The target is an arylesterase from Pseudomonadota.

Target sequence: MFVMFAVFTVFTFTTLPAYSASKTILVLGDSLSAEYGLARGKGWVTLLEQGLQQKKIPATVINASISGDTTSGGKARLGTLLEKHHPDVVIIELGGNDALRGLSLKASEDNFKAMIDMVKAQHSKVLLAGMRIPPNYGPDYSERFFFMYGKLAKANKIALVPFLLEGIAEKESLFQPDRIHPIAEAHPAILNNVWPHLLPLLGK

Starting binder: EEIDLDSAYAELFLRIDDDDDDDDDDDRILTQTVRLIGPSGRVRTYRIRVRRKGGKMTPADPNTTEEDIEFLEKVLDRFSL

In silico complex, binder last:
């Protein structure tokens, strides 16, 4: 007498929530975006994710930032990142390391232009994060570095954060002991500098 | 005598020492001044004259050595964004 083993499978009906269309935001930055010297989740990019959820904006944030990265490094990586993630918006936060090393501003500008062209070729939007460097580098180089961002944004018709560290850069108490990296408590203000320029790119 | 980079901070100063009036600024003579400040407040100042070409640094005068360039690269890597 063979006992037939009946596998009883219970199908439960579960309703999954309707998935809303979601935007993908790629952050291509340096240590200012990579949470250098911060407890995990204290950087402005993580605060951006939280803020998008609080505003009920369906979006995915991909943080591809690398501490120490230059415009050359970002340019070299961007093609693969675009292919992998197909972002709707790319936030470019680079150039500070180019300037700290005194690199050619023409070379930095050409690298930014190449990255902007790559993003636009996918019909995606660019938000460029403007930066300043200390006057230690002389007024000519420092001013030309800052004005490069505005020039790129105007010529390429892209969105611009005029200065990522606006309201922070003058306050020594908002920097880590290295005097280069903002402390965690400064990162909400960094996000506030970004918000007004990012939200229109998300249709809001 | 040497300040430990892991426990210090730096003030970086850059001077472009040559007059280059064309569009290509990718080959320059620079003086990089580094002030390292240790935890006790001790300061060491380094003035390193380099030729920067294509992002590469080489000694720009007889008093600058390849070891000075290696030191400057470590400083720039440690105190980078």
């Amino acid at each position: 007498m063979f006992v037939m083993f009946a596998v009883f499978t219970v199908f439960t009906f579960t309703t999954l929530p309707a998935y809303s269309a979601s935007k993908t935001i790629l952050v291509l930055g340096d240590s200012l975006s990579a949470e250098y010297g911060l407890a995990r989740g204290k950087g402005w990019v993580t605060l951006l994710e939280q803020g998008l959820q609080q505003k009920k904006i369906p979006a995915t944030v991909i943080n591809a930032s690398i501490s120490g990265d230059t415009t050359s490094g970002g340019k070299a990586r961007l093609g693969t990142l675009l292919e992998k993630h197909h972002p709707d918006v790319v936030i470019i936060e680079l150039g500070g390391n180019d300037a700290l090393r005194g690199l050619s501003l023409k070379a930095s500008e050409d690298n930014f232009k190449a990255m902007i062209d790559m993003v636009k070729a996918q019909h995606s939007k660019v938000l460029l994060a403007g930066m300043r460097i200390p006057p230690n580098y002389g007024p000519d180089y420092s001013e030309r570095f800052f004005f490069m961002y505005g020039k790129l944004a105007k010529a390429n018709k892209i969105a611009l954060v005029p200065f990522l560290l606006e309201g922070i850069a003058e306050k020594e108490s908002l920097f880590q002991p290295d005097r280069i990296h903002p402390i965690a408590e400064a990162h909400p203000a960094i996000l506030n500098n970004v918000w007004p320029h990012l939200l229109p790119l998300l249709g809001k | 005598e040497e300040i430990d980079l892991d426990s210090a901070y730096a003030e970086l100063f850059l001077r472009i020492d040559d007059d280059d009036d064309d569009d290509d600024d990718d080959d320059r003579i620079l003086t990089q001044t580094v002030r390292l400040i240790g935890p006790s407040g001790r300061v060491r100042t380094y003035r390193i004259r380099v030729r920067r070409k294509g992002g590469k640094m080489t000694p720009a005068d007889p008093n600058t050595t390849e070891e000075d360039i290696e030191f400057l690269e470590k400083v720039l890597d440690r105190f980078s964004l």

All structures and binding outcomes here are computed predictions, not measurements.

The first trial is L81Y. The binder's C-terminal Leu81 rests against the target's Leu32, Gly96, Leu100 and Ile180, while its backbone hydrogen-bonds to Ser31, Gly68 and Asn97. The modelled interaction gets stronger. Tyr81 keeps these contacts and also reaches the target's Asp30 and Met131, so the larger ring probably fills this largely nonpolar pocket better. This variant becomes the parent sequence, the running best on which further swaps are made.

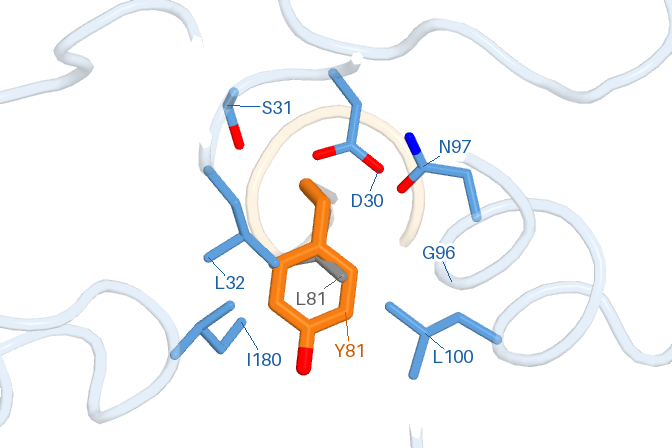
L81Y, with the old side chain gray, the new one orange, and target residues, including Asp30, Leu32 and Ile180, blue. Dashes in these pictures mark polar contacts in a single prediction; the description keeps to bonds found in a majority of the models.

Trial 2 makes the swap D23F at a binder loop aspartate with no lasting target contact. The modelled interaction is about the same. Phe23 lies against the target's Leu105, Asp140, Tyr141 and Arg144 and forms a backbone hydrogen bond with Leu105, yet these contacts bring no clear gain. The swap is set aside.

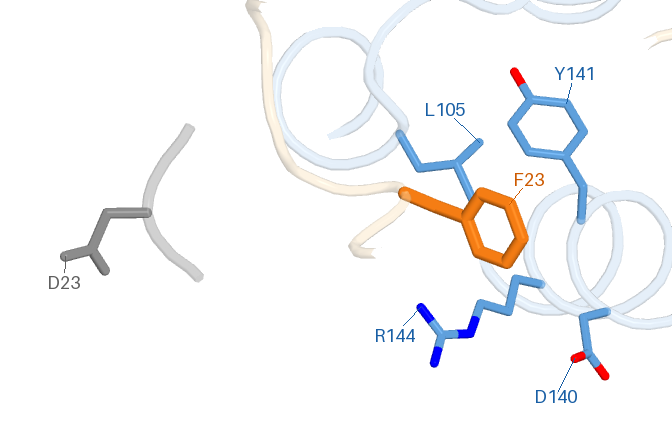
D23F near the target's Leu105, Asp140, Tyr141 and Arg144, with the old binder overlaid on the new pose.

In trial 3, L14E replaces a leucine in the binder's first strand that touches the target's Tyr137 and pairs backbones with Asn136. The modelled interaction gets much weaker. Glu14 holds neither contact, and the binder loses its packing against the target's Leu103 and Arg101 elsewhere. A carboxylate is probably a poor substitute for leucine beside an aromatic ring.

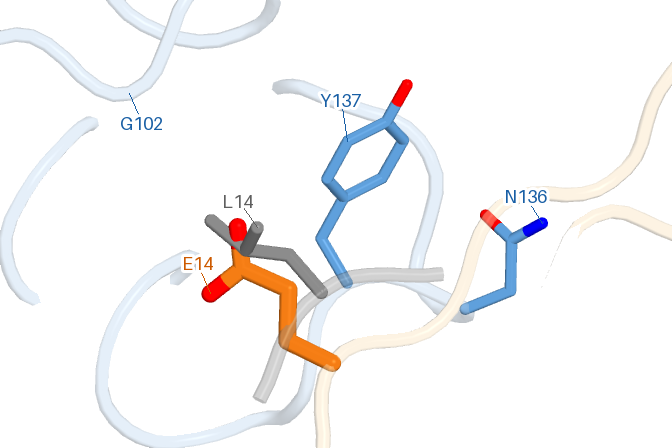
L14E with the target's Gly102, Asn136 and Tyr137.

Trial 4 combines R52M and L76V. The binder's Arg52, in its third strand, touches the target's Leu103, and its helical Leu76 leans on the target's Arg101. The result is a much weaker modelled interaction. Both replacements keep those partners, but the binder's Leu12 loses its hydrogen bond to the target's Asn136, and Phe79 leaves the target's Ile180. The fit may have shifted, though neither swap can be singled out.

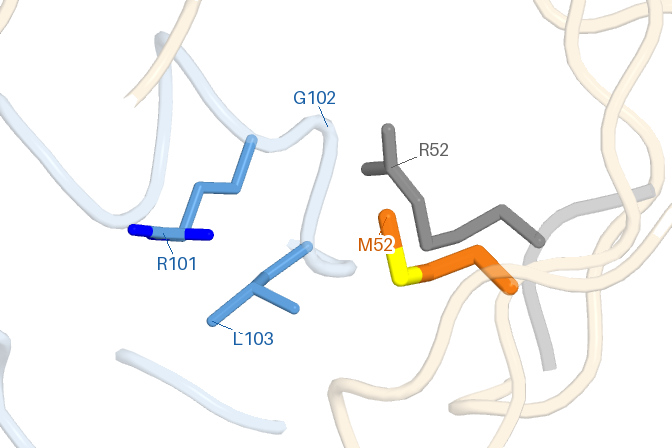
R52M with the target's Arg101, Gly102 and Leu103.

Trial 5 pairs I16F with D23F. Ile16, in the binder's first strand, touches the target's Tyr141, while Asp23 has no stable partner. The modelled interaction strengthens, and this becomes the parent sequence. Phe16 stays against Tyr141, Phe23 makes the contacts seen earlier, and the binder's Asp24 gains hydrogen bonds to the target's Ser104 and Lys106. Since D23F alone changed little, the gain may come from Phe16 or from both rings gathering around Tyr141.

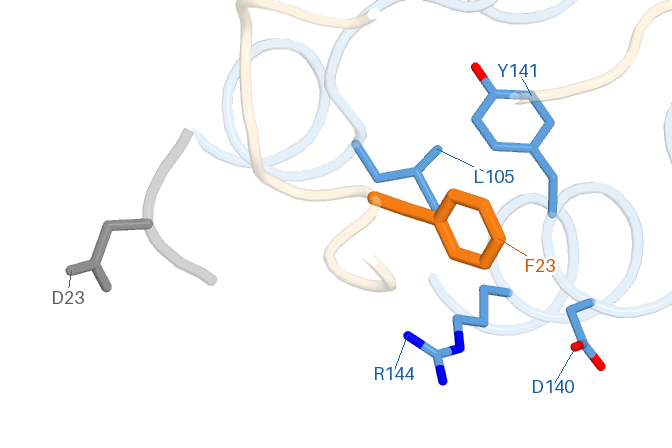
D23F beside the target's Leu105, Asp140, Tyr141 and Arg144, with the old binder superimposed on the new pose.

F13D and R28F come together in trial 6. The binder's Phe13, in the first strand, touches the target's Asn136, whereas Arg28, in the second, makes no persistent contact. The modelled interaction weakens sharply. Asp13 still meets Asn136 and Phe28 reaches the target's Leu103 and Ser104, but the binder's backbone bonds from Leu14 to Asn136 and from Phe23 to the target's Leu105 disappear. Losing these anchors probably outweighs the added packing.

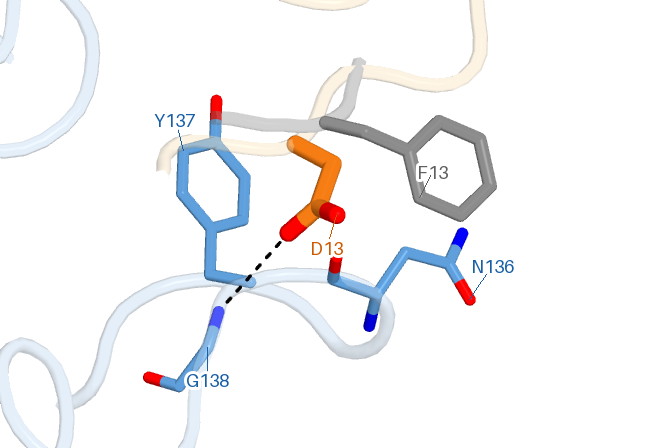
F13D with the target's Asn136, Tyr137 and Gly138.

Trial 7 introduces R52H and F79N. The binder's Arg52 sits against the target's Leu103, and Phe79, in the binder's tail, against the target's Asp178 and Ile180. The modelled interaction gets weaker. His52 only grazes Leu103 and its neighbours, and Asn79 only brushes the target's Leu100 and Ile180. Both shorter side chains seem to cover less nonpolar surface, and either could be responsible.

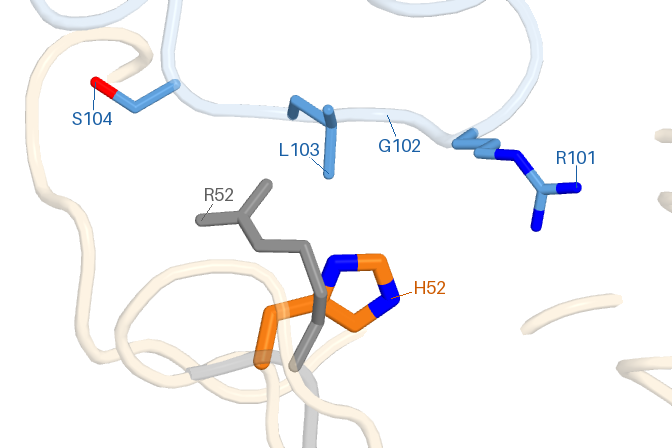
R52H with the target's Arg101, Gly102, Leu103 and Ser104.

In trial 8 the swaps are Q32Y and I48F. Gln32, in the binder's second strand, lightly touches the target's Leu100 and Tyr137, and Ile48, in the third, has no regular partner. A much weaker modelled interaction follows. Tyr32 hydrogen-bonds to the backbone of the target's Leu100 and Arg101, while Phe48 finds no lasting contact. Meanwhile the binder's Leu12 loses the target's Tyr137, and Leu14 its bond to Asn136, suggesting that added bulk displaces the first strand.

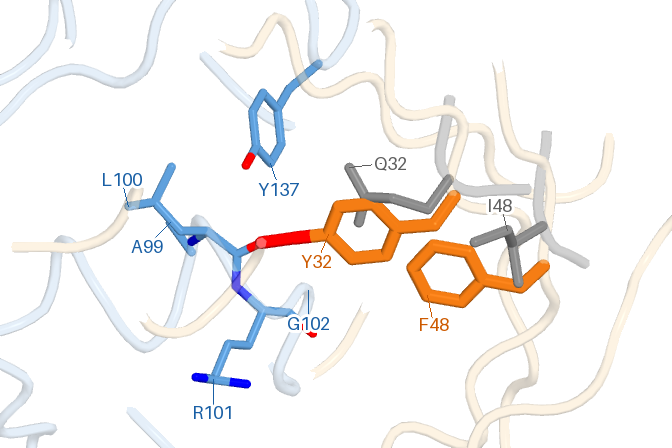
Q32Y and I48F with the target's Leu100, Arg101 and Tyr137.

Trial 9 takes F13D alone, removing the binder's ring beside the target's Asn136. The modelled interaction becomes weaker. Asp13 still touches Asn136, but the binder's Leu14 again loses its backbone bond there. Aspartate is poorly suited to strands, so it may loosen this pairing.

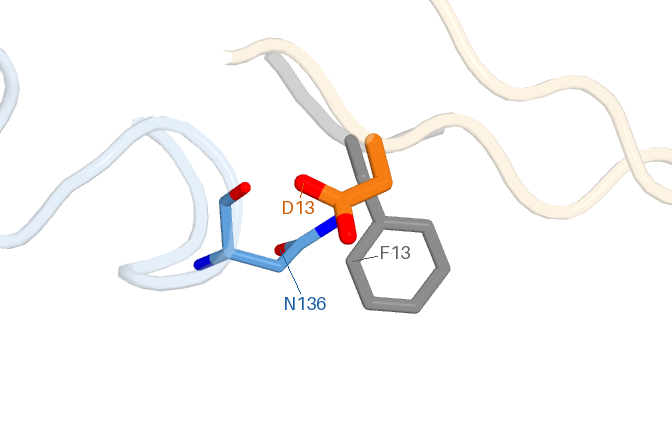
F13D with the target's Asn136.

Trial 10 isolates R28F, at a binder arginine without a steady partner. Here the modelled interaction weakens. Phe28 settles against the target's Leu103 and Ser104, but the binder's Asp24 loses its hydrogen bonds to Ser104 and Lys106, and its Asp21 approaches the target's like-charged Asp140. The ring may push the binder's loop out of place. Both swaps from trial 6 thus cost something alone, and more together.

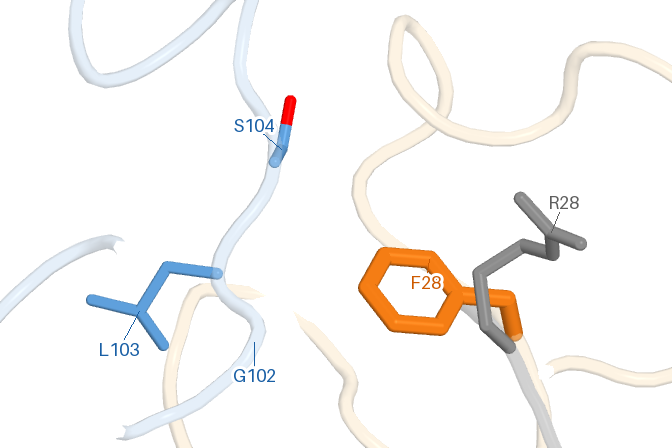
R28F with the target's Gly102, Leu103 and Ser104.

Trial 11 joins F23V with L76F. The binder's Phe23 covers the target's Leu105, Asp140, Tyr141 and Arg144, and its Leu76 touches the target's Arg101. The pair makes the modelled interaction weaker. Val23 loses only Asp140, and Phe76 still meets Arg101. These small differences do not reveal which swap matters.

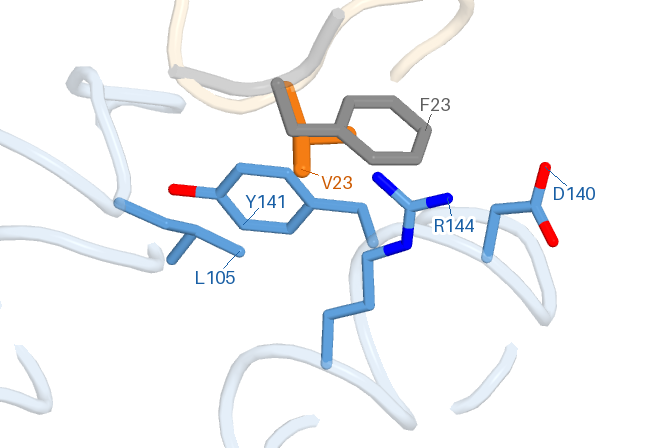
F23V with the target's Leu105, Asp140, Tyr141 and Arg144.

With F79E, trial 12 changes the binder ring lying against the target's Asp178 and Ile180. The modelled interaction gets far weaker. Glu79 only skims them, and the binder's Tyr9 also loses contact with Asp178. Like asparagine earlier, glutamate probably covers Ile180 poorly, and its charge may also repel Asp178.

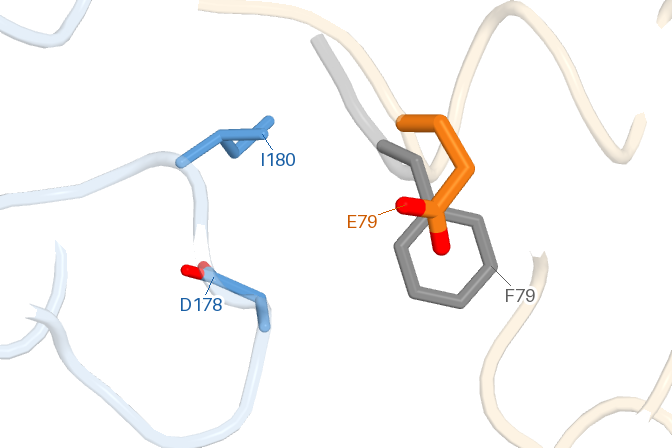
F79E with the target's Asp178 and Ile180.

Trial 13 applies Q32Y by itself, where the binder's glutamine just reaches the target's Leu100 and Tyr137. The modelled interaction is much weaker. The variant's placement is too uncertain to assign contacts, so crowding remains a guess, but the swap evidently does not need I48F to lower the prediction.

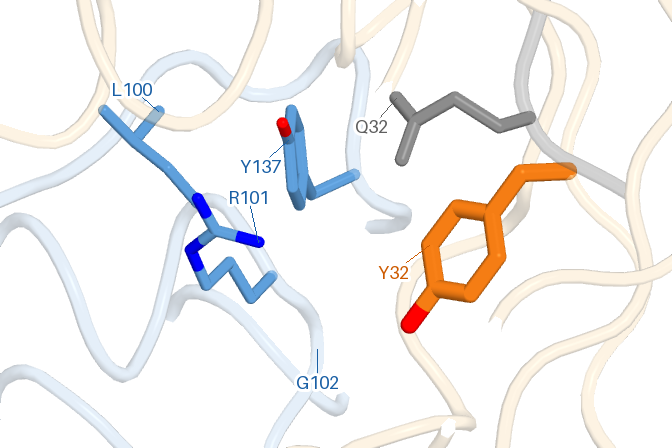
Q32Y near the target's Leu100, Arg101 and Tyr137, with the variant overlaid on the earlier design's pose.

Trial 14 is Y81K, at the binder tyrosine seated among the target's Asp30, Leu32, Gly96, Leu100, Met131 and Ile180. The modelled interaction weakens greatly. Lys81 retains most of the backbone bonding, but its only remaining packing partner is Ile180. A flexible, charged chain probably suits this pocket less than leucine or tyrosine, even with Asp30 nearby.

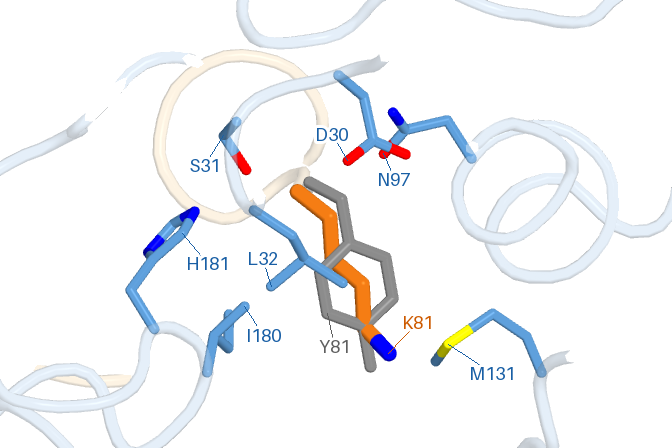
Y81K with the target's Asp30, Leu32, Met131 and Ile180.

In trial 15, L12S alters a first-strand binder leucine that touches the target's Tyr137 and hydrogen-bonds through its backbone to Asn136. This leaves the modelled interaction far weaker. Ser12 keeps the bond but loses Tyr137, and the binder's Leu14 loses its own bond to Asn136. Nonpolar packing here probably steadies the whole strand.

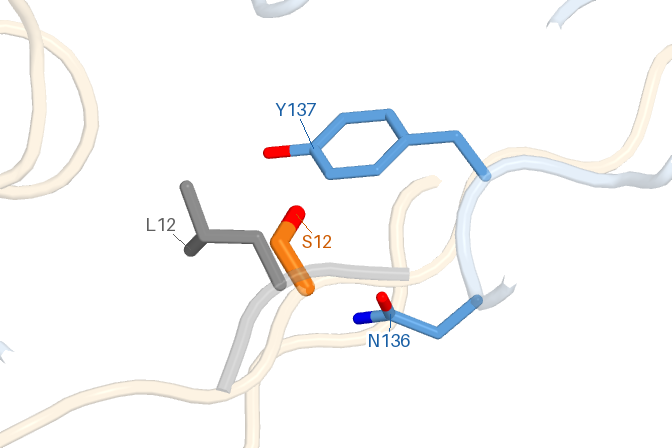
L12S with the target's Asn136 and Tyr137.

Trial 16 brings together Y9W and Q32E. The binder's first-strand Tyr9 touches the target's Asp178 and Arg179, hydrogen-bonding to the latter, while Gln32 grazes the target's Leu100 and Tyr137. The modelled interaction becomes much weaker. Trp9 keeps only the packing with Arg179, and Glu32 makes no consistent contact. The missing hydroxyl, the added charge or both could explain the drop.

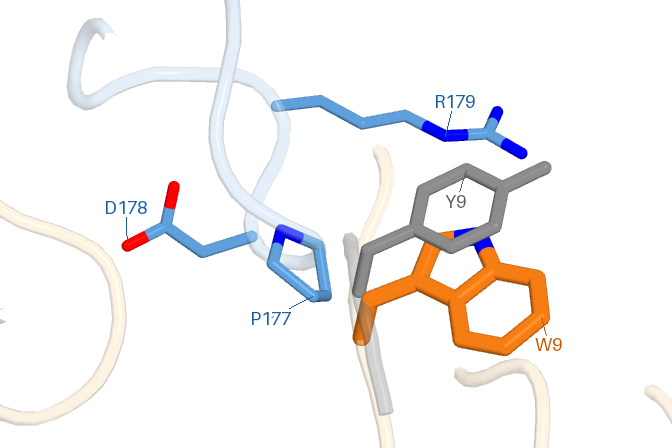
Y9W with the target's Pro177, Asp178 and Arg179.

Trial 17 makes D24N in the binder's loop, where Asp24 hydrogen-bonds to the target's Ser104 and to the backbone of Lys106, which it also rests against. The modelled interaction is essentially unchanged, and the parent sequence stands. Asn24 reproduces these contacts, suggesting that shape and hydrogen bonding matter more here than charge.

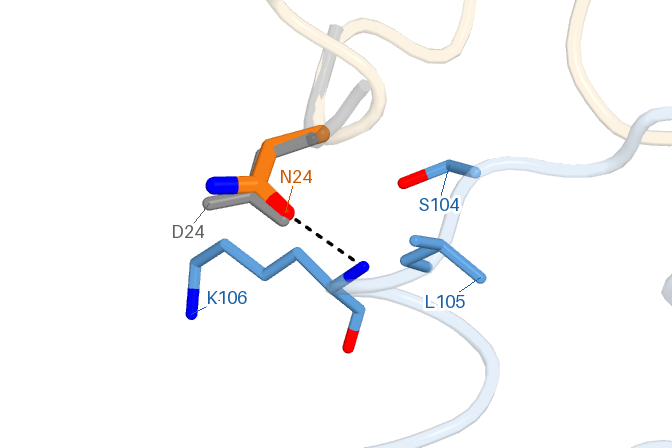
D24N with the target's Ser104, Leu105 and Lys106.

Trial 18, D25L, changes the next binder residue, which only brushes the target's Ser104. The modelled interaction holds about steady, and the swap is not kept. Leu25 makes the same faint contact, probably because this position lies at the interface's fringe.

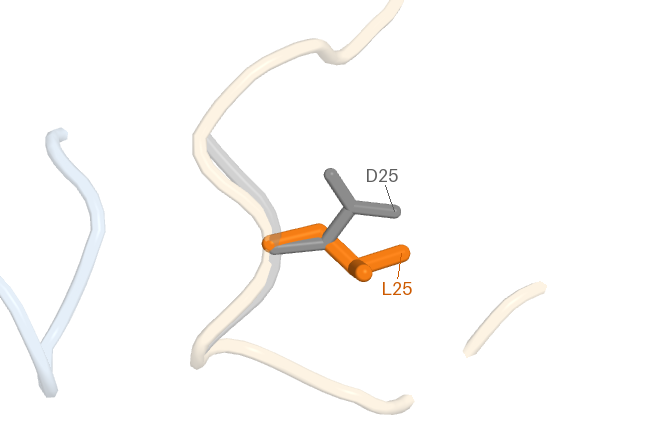
D25L, with no target residue close enough to be drawn.

The best design overall is the parent sequence from trial 5, carrying L81Y, I16F and D23F. Its interface is predicted with confidence, and its modelled interaction is much stronger than the starting binder's.

Final binder: EEIDLDSAYAELFLRFDDDDDDFDDDDRILTQTVRLIGPSGRVRTYRIRVRRKGGKMTPADPNTTEEDIEFLEKVLDRFSY

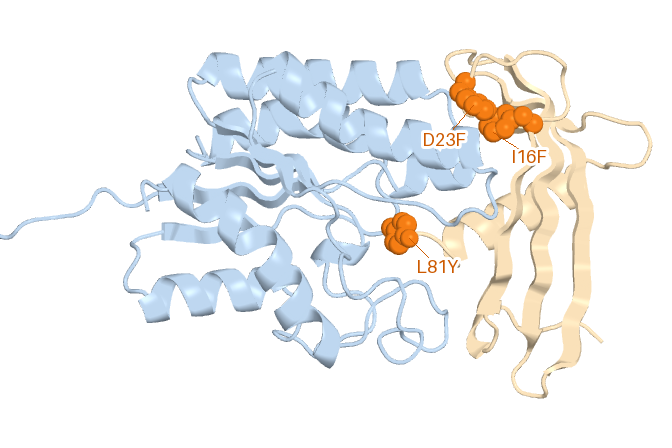
The final complex, with the target pale blue, the binder pale orange, and side chains changed from the start as orange spheres.

Against this target, the predictions favor a binder ending in tyrosine at position 81, filling the pocket around the target's Leu32, Leu100 and Met131, with Phe79 covering the target's Ile180. They favor nonpolar binder residues along the first strand: Leu12 and Leu14 against the target's Tyr137, and Phe13 beside Asn136. The binder's Phe16 and Phe23 are favored as a pair around the target's Tyr141, and position 24 accepts aspartate or asparagine for hydrogen bonding.

The binder's Tyr9, Arg52 and Leu76 are worth retaining, although each was changed only alongside another swap. Its salt bridges, from Glu73 and Asp77 to the target's Arg101 and from Arg78 to Asp178, remain untested. The predictions disfavor the charged swaps tried at binder positions 13, 14, 79 and 81, serine at 12, and aromatic bulk at 28 or 32, where new contacts tend to come at the expense of existing ones.